The target is a HicB-like antitoxin domain-containing protein from the Patescibacteria group, and the sequence used here may be just one domain of it.

Target sequence: MKRNVSLPVFIIKEQNYFVAYTPALDFAATGDSVESAKKSFSEAVNIFLDEIEEKGTLEEVLQEFGWQKINNTLKPPEVVSQTKETIKIPSFV

Starting binder, an 85-residue minibinder: MKKDESFVELMLRQGFELIESAENGGGNYTFQGFPISERTFQLLASSILRNLKILRLFLPDLDEDIIRQMDEAIERLRRALRRLQ

Computed backbone of the complex, before any changes:
């Protein structure tokens, strides 16, 4: 039985599709909508976590992704700040 | 993608799709029926490459044929990504 863990997930829109990405597992999935990208993301991540738990390698694998064991609990890398920075870029004209 | 596929099998299926797109697409990338940007290709391929490498090291009881496919995908993904750098 598993406890809930929140992962930082970014949804990026490109031309006609969406990318759901988490730095916590360096994992990305795509979809033709926000909903389908999130669904594909969630399904794959659940399969991944279920397999490494079943095989007994959960801690080793997650620690390779930067997770830390704190009070006997594995915690993902935390996003401590999200900002928008104004950056001057070259003109493309 | 619900067909009792392991995560490694999912990564291999998606990885070989990306590999074929990169090798056969003439500079145009596709994935799951969509044209994708070079940046999205790089993100997906890098994700799969890293996941395969980590699982190759830590996941026990991989059968020999899966190991061969993982090693092939790792090399071909690495090569496709090097062309973008």
């Amino acid at each position: 039985m598993k406890r809930n863990v929140s992962l930082p997930v970014f949804i990026i829109k490109e031309q006609n599709y969406f990318v759901a990405y988490t730095p916590a597992l360096d994992f990305a999935a795509t979809g033709d909508s926000v909903e389908s990208a999130k669904k594909s993301f969630s399904e794959a991540v659940n399969i991944f976590l279920d397999e490494i738990e079943e095989k007994g390698t959960l801690e080793e694998v997650l620690q390779e992704f930067g997770w830390q064991k704190i009070n006997n609990t594995l915690k993902p890398p935390e996003v401590v700040s999200q900002t928008k920075e104004t950056i001057k870029i070259p003109s493309f004209v | 993608m619900k067909k009792d596929e392991s995560f490694v099998e999912l990564m291999l299926r998606q990885g070989f799709e990306l590999i074929e797109s990169a090798e056969n697409g003439g500079g145009n990338y596709t994935f799951q029926g969509f044209p994708i940007s070079e940046r999205t290709f790089q993100l997906l391929a890098s994700s799969i490459l890293r996941n395969l490498k980590i699982l190759r090291l830590f996941l026990p009881d991989l059968d020999e044929d899966i190991i061969r496919q993982m090693d092939e995908a790792i090399e071909r993904l690495r090569r496709a990504l090097r062309r973008l750098q």

The site spans both strands and helices of the target. The strands supply Y21, D26, F27, A28 and T30, with E14, Y17 and L25 in nearby loops. The helices supply nonpolar residues such as A44, I47, F48, V61 and F65, mixed with the acidic E43, E51, E60 and E64. The binder meets this surface mainly through its first two helices and the adjoining loops.

All structures and binding outcomes here are computed by a model that predicts structures; none comes from an experiment. Each design makes one edit to the working design, the best binder so far, which at first is the starting sequence.

## Design 1: L43E

What happens when glutamate replaces L43 in the binder's second helix?

Prediction: Binding is much weaker in the model. The leucine rests against target Y21 and A28, whereas the glutamate variant cannot be placed on the target with confidence. Burying a charge against an aromatic ring and a methyl group is probably too costly. The working design keeps L43.

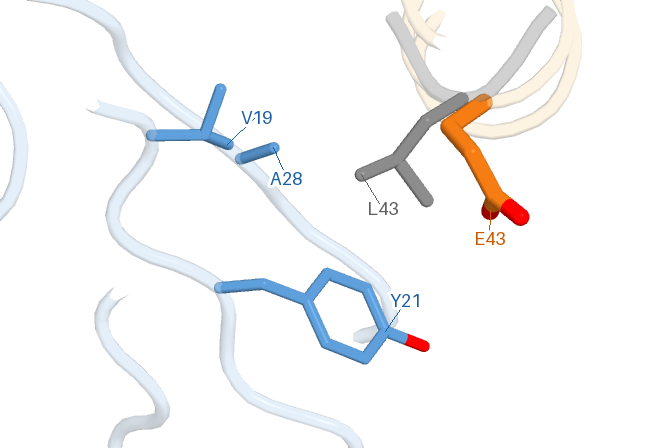
L43E beside target V19, Y21 and A28, with the old side chain gray, the new one orange and target residues blue. Only one of the repeated predictions is pictured each time, with dashes for its possible hydrogen bonds; the discussion ignores those that don't recur across predictions.

## Design 2: R50K

How does lysine compare with arginine at position 50 of the second helix?

Prediction: Computed binding is about the same. Like arginine, lysine lies against target D26 and F65 and forms a salt bridge with D26. The hydrogen bond to the backbone of target E64 goes, while binder I54 picks up target V61. Keeping the positive charge may be what matters most. With no clear gain, R50 stays.

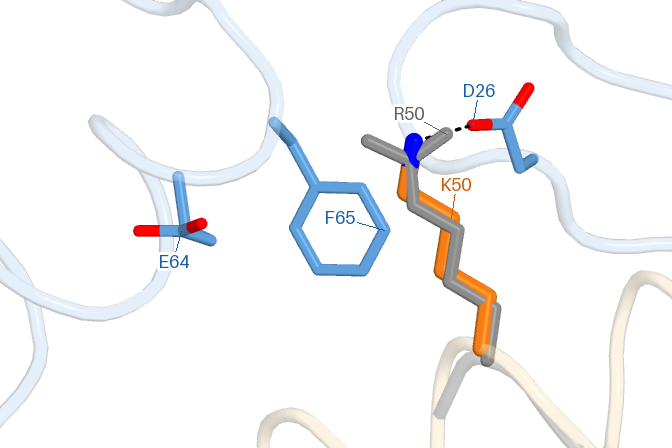
R50K with target D26, E64 and F65.

## Design 3: F7M

What does methionine do in place of F7, in the binder's first helix?

Prediction: It makes predicted binding weaker. F7 contacts target F27, A44 and F48, and its backbone hydrogen-bonds to target E51. The variant has no reliable bound arrangement. Methionine is nonpolar too, but a flexible chain may fill this partly aromatic surface less well than a flat ring. F7 is retained.

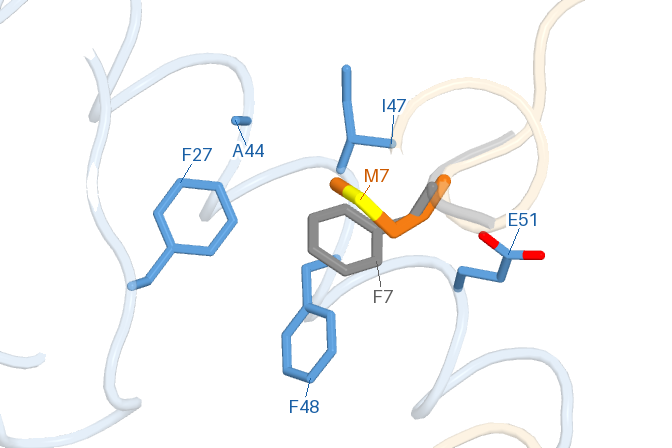
F7M among target F27, A44, I47, F48 and E51.

## Design 4: S6H

What if S6, in the loop just before the first helix, becomes histidine?

Prediction: Much weaker binding is expected. The serine only grazes target I47 and E51, and the model finds no convincing placement for the variant. Such light contacts do not explain so large a loss, though there may be too little room for a ring. The edit is dropped.

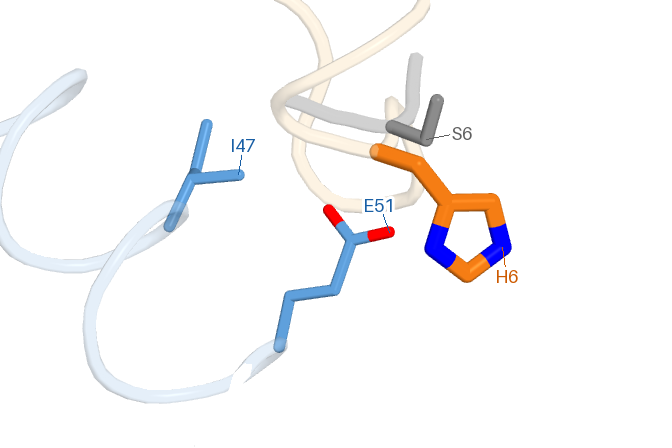
S6H near target I47 and E51.

## Design 5: R78K

Does exchanging R78 for lysine in the third helix make a difference?

Prediction: Modelled binding is essentially unchanged. Neither side chain has a lasting contact with the target, and both are positively charged and comfortable in a helix, so the interface probably sees little difference. The working design keeps R78.

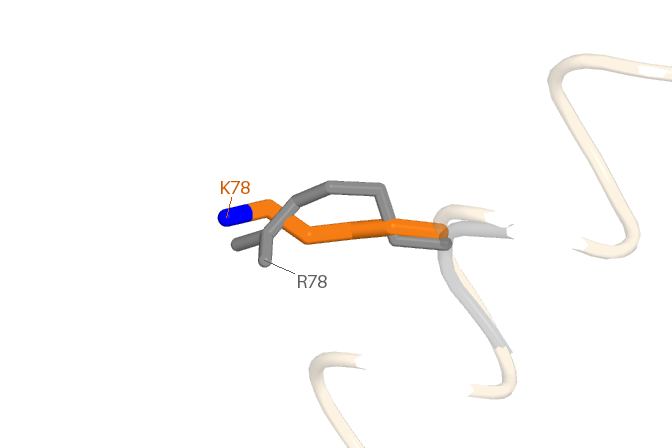
R78K, with no target residue close enough to draw.

## Design 6: F58L

How does the binder fare with leucine for F58, at the end of the second helix?

Prediction: Its predicted binding holds about level. The phenylalanine touches target E60, V61 and E64; leucine keeps E60 and V61, and binder L55 now reaches V61 as well. A smaller nonpolar side chain appears sufficient here, but it brings no advantage and is not carried forward.

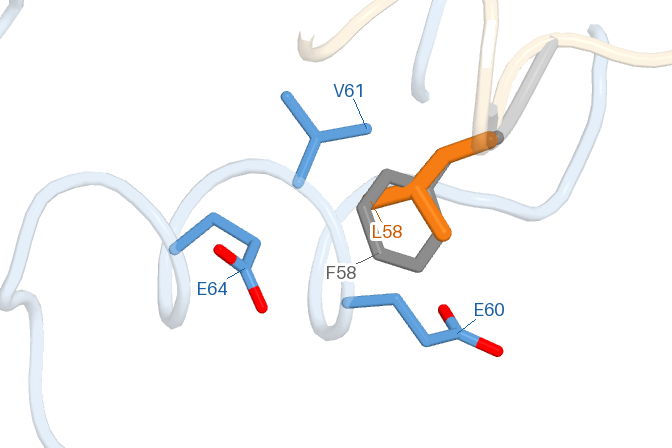
F58L alongside target E60, V61 and E64.

## Design 7: M11W

What follows from putting tryptophan in place of M11 in the first helix?

Prediction: Computed binding becomes far weaker. Methionine sits against target F27, and with tryptophan the model loses confidence in how the proteins meet. The rigid double ring probably cannot fit a space that suits a slender, adaptable chain. M11 remains.

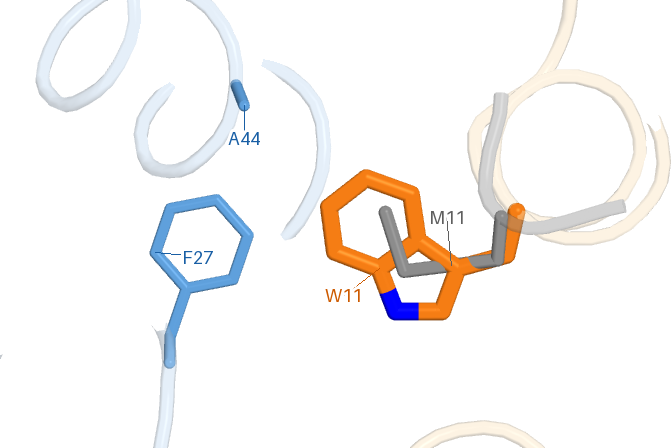
M11W next to target F27 and A44.

## Design 8: I54F

What is the effect of changing I54, in the second helix, to phenylalanine?

Prediction: The model gives much weaker binding. Isoleucine nestles against target E64 and F65, while the variant yields no trustworthy complex. Both side chains are hydrophobic, so the likely problem is the ring's size or shape. The working design keeps I54.

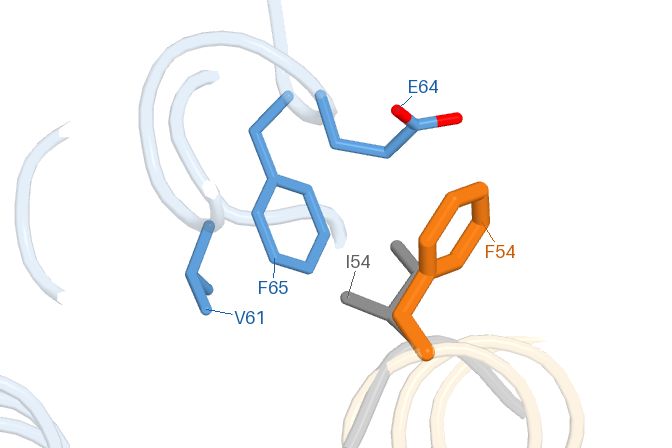
I54F, laid onto the earlier design's pose, with target V61, E64 and F65.

## Design 9: L55V

What happens when L55 in the second helix is shortened to valine?

Prediction: There is little change in predicted binding. Leucine reaches target F48, but valine makes no consistent contact with the target. Elsewhere, binder I54 gains target V61 and binder F7 loses target A44. The leucine's contact seems dispensable, though with nothing gained overall, L55 stays.

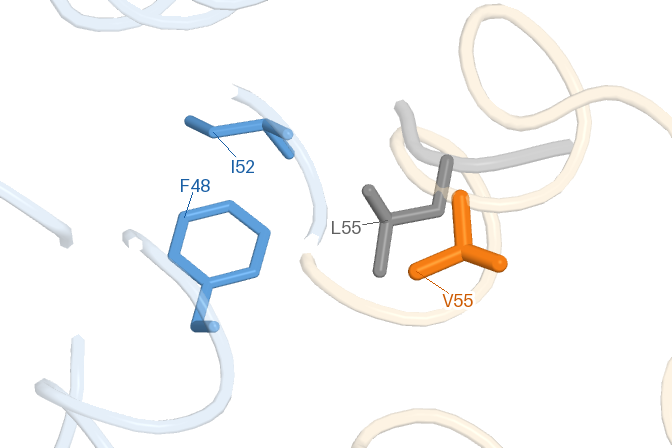
L55V with target F48 and I52.

## Design 10: F7Y

How does tyrosine compare with phenylalanine at position 7 of the first helix?

Prediction: The two are expected to bind about equally. Tyrosine keeps the contact with target F48 and the backbone hydrogen bond to E51, but gives up F27 and A44. Binder M11 also loses target F27, and binder L55 loses target F48. These losses do not account for an even result; comparison with F7M suggests that having an aromatic ring is what counts. F7 is kept.

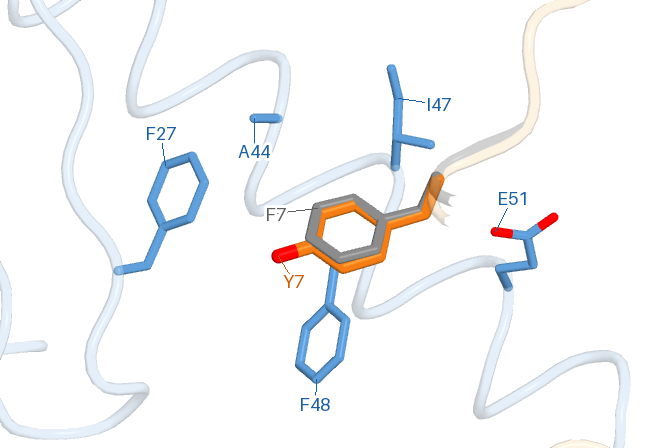
F7Y among target F27, A44, I47, F48 and E51.

## Design 11: V8I

What if V8, in the first helix, grows into isoleucine?

Prediction: Computed binding stays roughly where it was. Valine and isoleucine both merely brush target E51, and an extra nonpolar carbon presumably offers little to a carboxylate. The edit is not adopted.

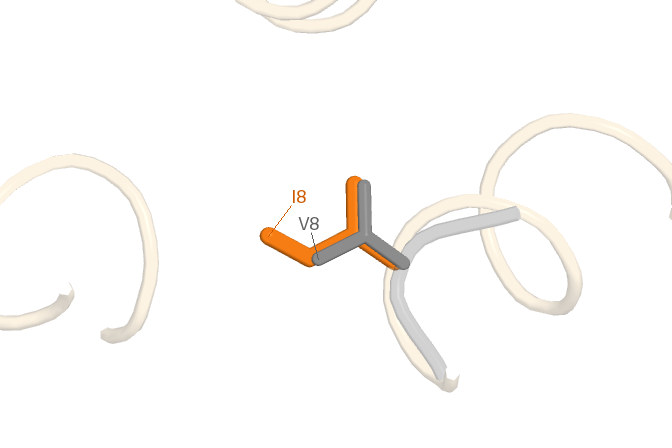
V8I, with no target residue near enough to be shown.

## Design 12: V8T

What does threonine do at that same position?

Prediction: It makes predicted binding stronger. Threonine is close to valine in shape, but carries a hydroxyl, and the glancing contact with target E51 becomes a hydrogen bond. Binder F7 also gains target I47, while binder L55 loses target F48. Since isoleucine made no difference, the polar group is the likely source of the gain. V8T joins the working design.

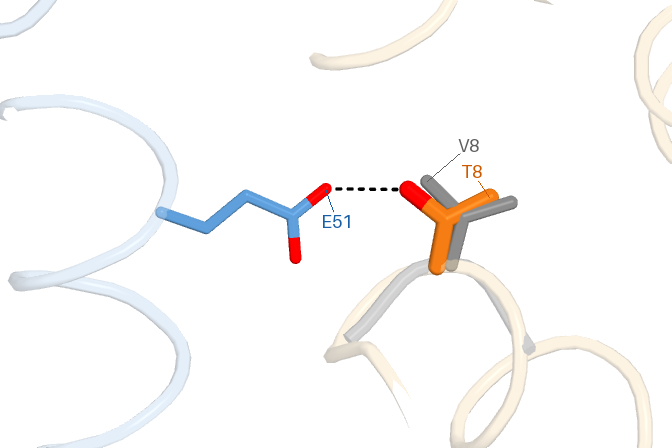
V8T beside target E51.

## Design 13: M1V

What happens when the binder's first residue, in a loop, changes from methionine to valine?

Prediction: Stronger binding is computed. In the working design M1 touches only target I47, whereas valine meets E43, A44 and I47. Binder S47 loses its hydrogen bond to the backbone of target A28. A compact side chain may settle more steadily on this target helix, although methionine reached the same residues in the starting design, so contacts are only a partial explanation. M1V is carried forward with V8T.

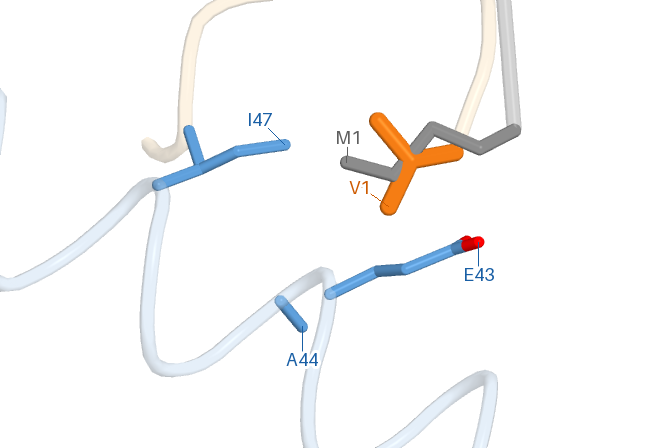
M1V with target E43, A44 and I47.

## Design 14: I54R

How does the binder respond to arginine in place of I54 in the second helix?

Prediction: Its modelled binding is far weaker. In the working design isoleucine contacts target V61, E64 and F65. Arginine keeps E64 and F65 but loses V61, and binder R50 no longer rests on target F65. No salt bridge to the acidic E64 appears. Together with I54F, this suggests a spot suited to a compact nonpolar side chain. I54 stays.

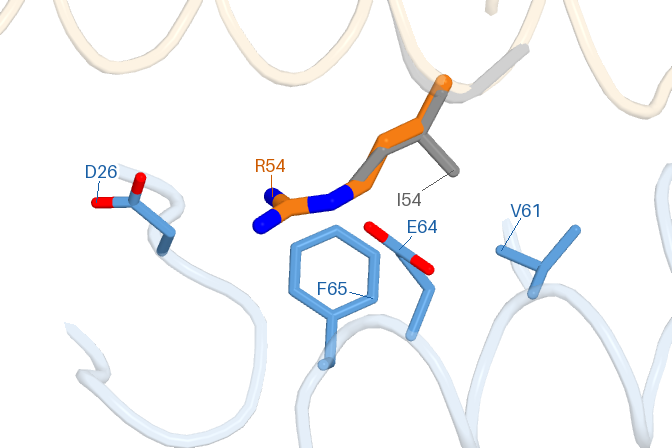
I54R near target D26, V61, E64 and F65.

## Design 15: N51H

What comes of replacing N51, in the middle of the second helix, with histidine?

Prediction: Binding is much stronger in the model. Asparagine hydrogen-bonds to the backbone of target D26. Histidine bonds to the backbone of target L25 instead, and also packs against target F27, F48 and F65. Its ring probably suits this spot because it can fill an aromatic cluster while still satisfying a backbone polar group.

In the loop before the second helix, binder F34 shifts from target Y17 to D32, and binder S37 loses its hydrogen bond to target E14. The working design becomes M1V/V8T/N51H.

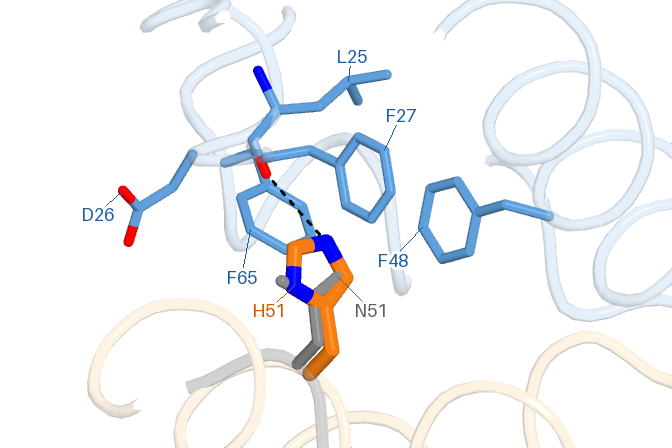
N51H among target L25, D26, F27, F48 and F65.

## Design 16: H51F

What if that histidine becomes phenylalanine?

Prediction: Expected binding is weaker. Phenylalanine still contacts target F27, F48 and F65 and leans on L25, but its ring cannot make the hydrogen bond to the L25 backbone. Binder V1 loses target E43, binder M11 loses target F27, and binder T8 loses its backbone hydrogen bond to target E51, while binder F34 regains target Y17. Histidine's polar nitrogen thus seems to add something beyond packing, though the other shifts may contribute. H51 is retained.

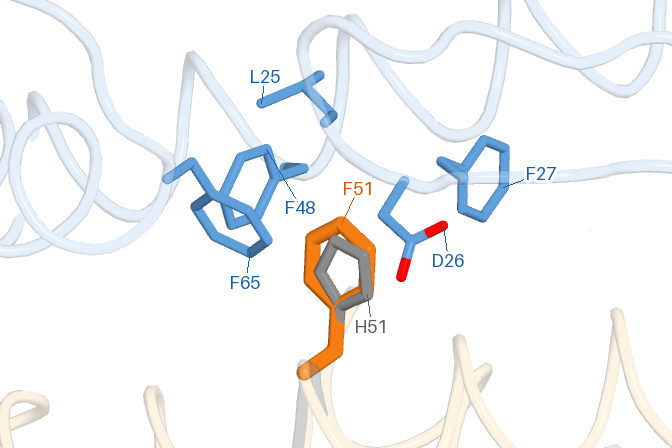
H51F among target L25, D26, F27, F48 and F65.

## Design 17: R50Y

How does tyrosine fare in place of R50 in the second helix?

Prediction: The edit leaves computed binding weaker. Tyrosine stays against target F65 but loses the packing and salt bridge with D26, along with the hydrogen bond to the E64 backbone. Binder F34 also moves from target D32 to Y17. Lysine gave up the E64 bond at no clear cost, so the missing interaction with D26 is the likelier cause. R50 remains.

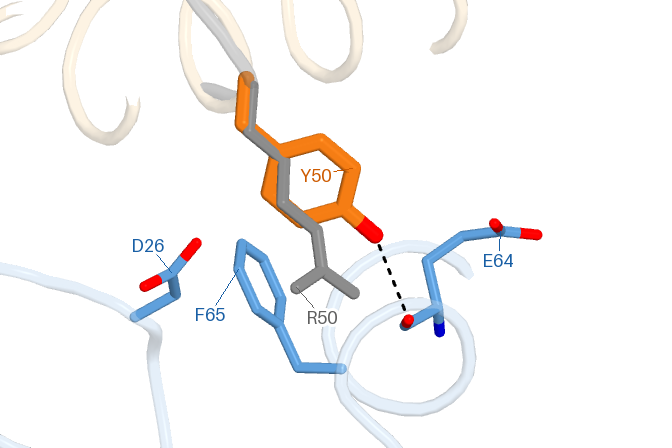
R50Y with target D26, E64 and F65.

## Design 18: F7V

What is the effect of valine in place of F7 in the first helix?

Prediction: The model points to weaker binding. Phenylalanine spans target F27, A44, I47 and F48; valine touches only F48 and E51, keeping the backbone hydrogen bond to E51. Next door, binder T8 loses its hydrogen bonding to target E51. Binder L55 regains target F48, and binder F34 trades target D32 for Y17. With methionine also unfavorable and tyrosine tolerated, this position appears to need an aromatic ring. The edit is dropped.

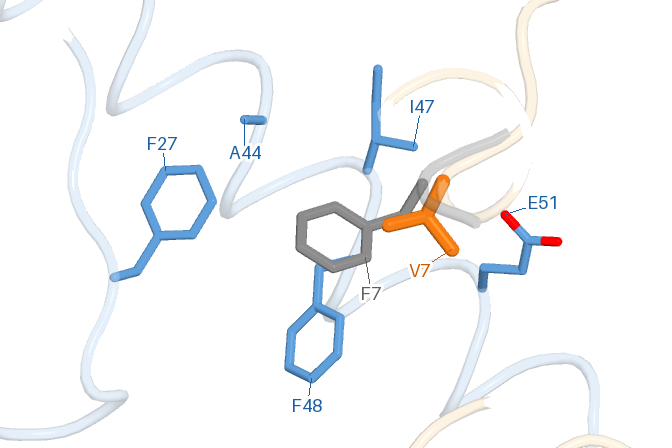
F7V among target F27, A44, I47, F48 and E51.

## The final design

The best design overall is M1V/V8T/N51H. Its predicted binding is much stronger than that of the starting binder, and its interface is modelled with confidence.

Final sequence: VKKDESFTELMLRQGFELIESAENGGGNYTFQGFPISERTFQLLASSILRHLKILRLFLPDLDEDIIRQMDEAIERLRRALRRLQ

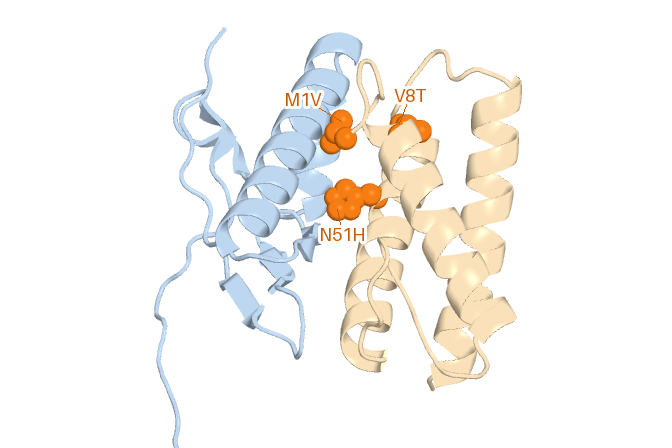
The whole final complex, with the target pale blue, the binder pale orange and the side chains changed by M1V/V8T/N51H as orange spheres.

## What this target wants

The predictions favor a binder that covers the target's aromatic F27, F48 and F65 with closely fitting side chains. That means an aromatic ring at binder position 7, a slender methionine at 11, a compact nonpolar residue at 54, and histidine at 51, which combines ring packing with a hydrogen bond to the target backbone. Leucine at 43 extends the nonpolar contact to target Y21 and A28.

Around this core, they favor a positive charge at binder position 50 for target D26, a small hydrogen-bond donor at 8 for target E51, and valine at 1 against target E43 and I47. Binder positions 55 and 58 tolerate smaller nonpolar residues.

The edits to avoid, by these predictions, are a negative charge at 43, bulkier side chains at 6, 11 or 54, and removal of the ring at 7, the charge at 50 or the hydrogen-bonding group at 51.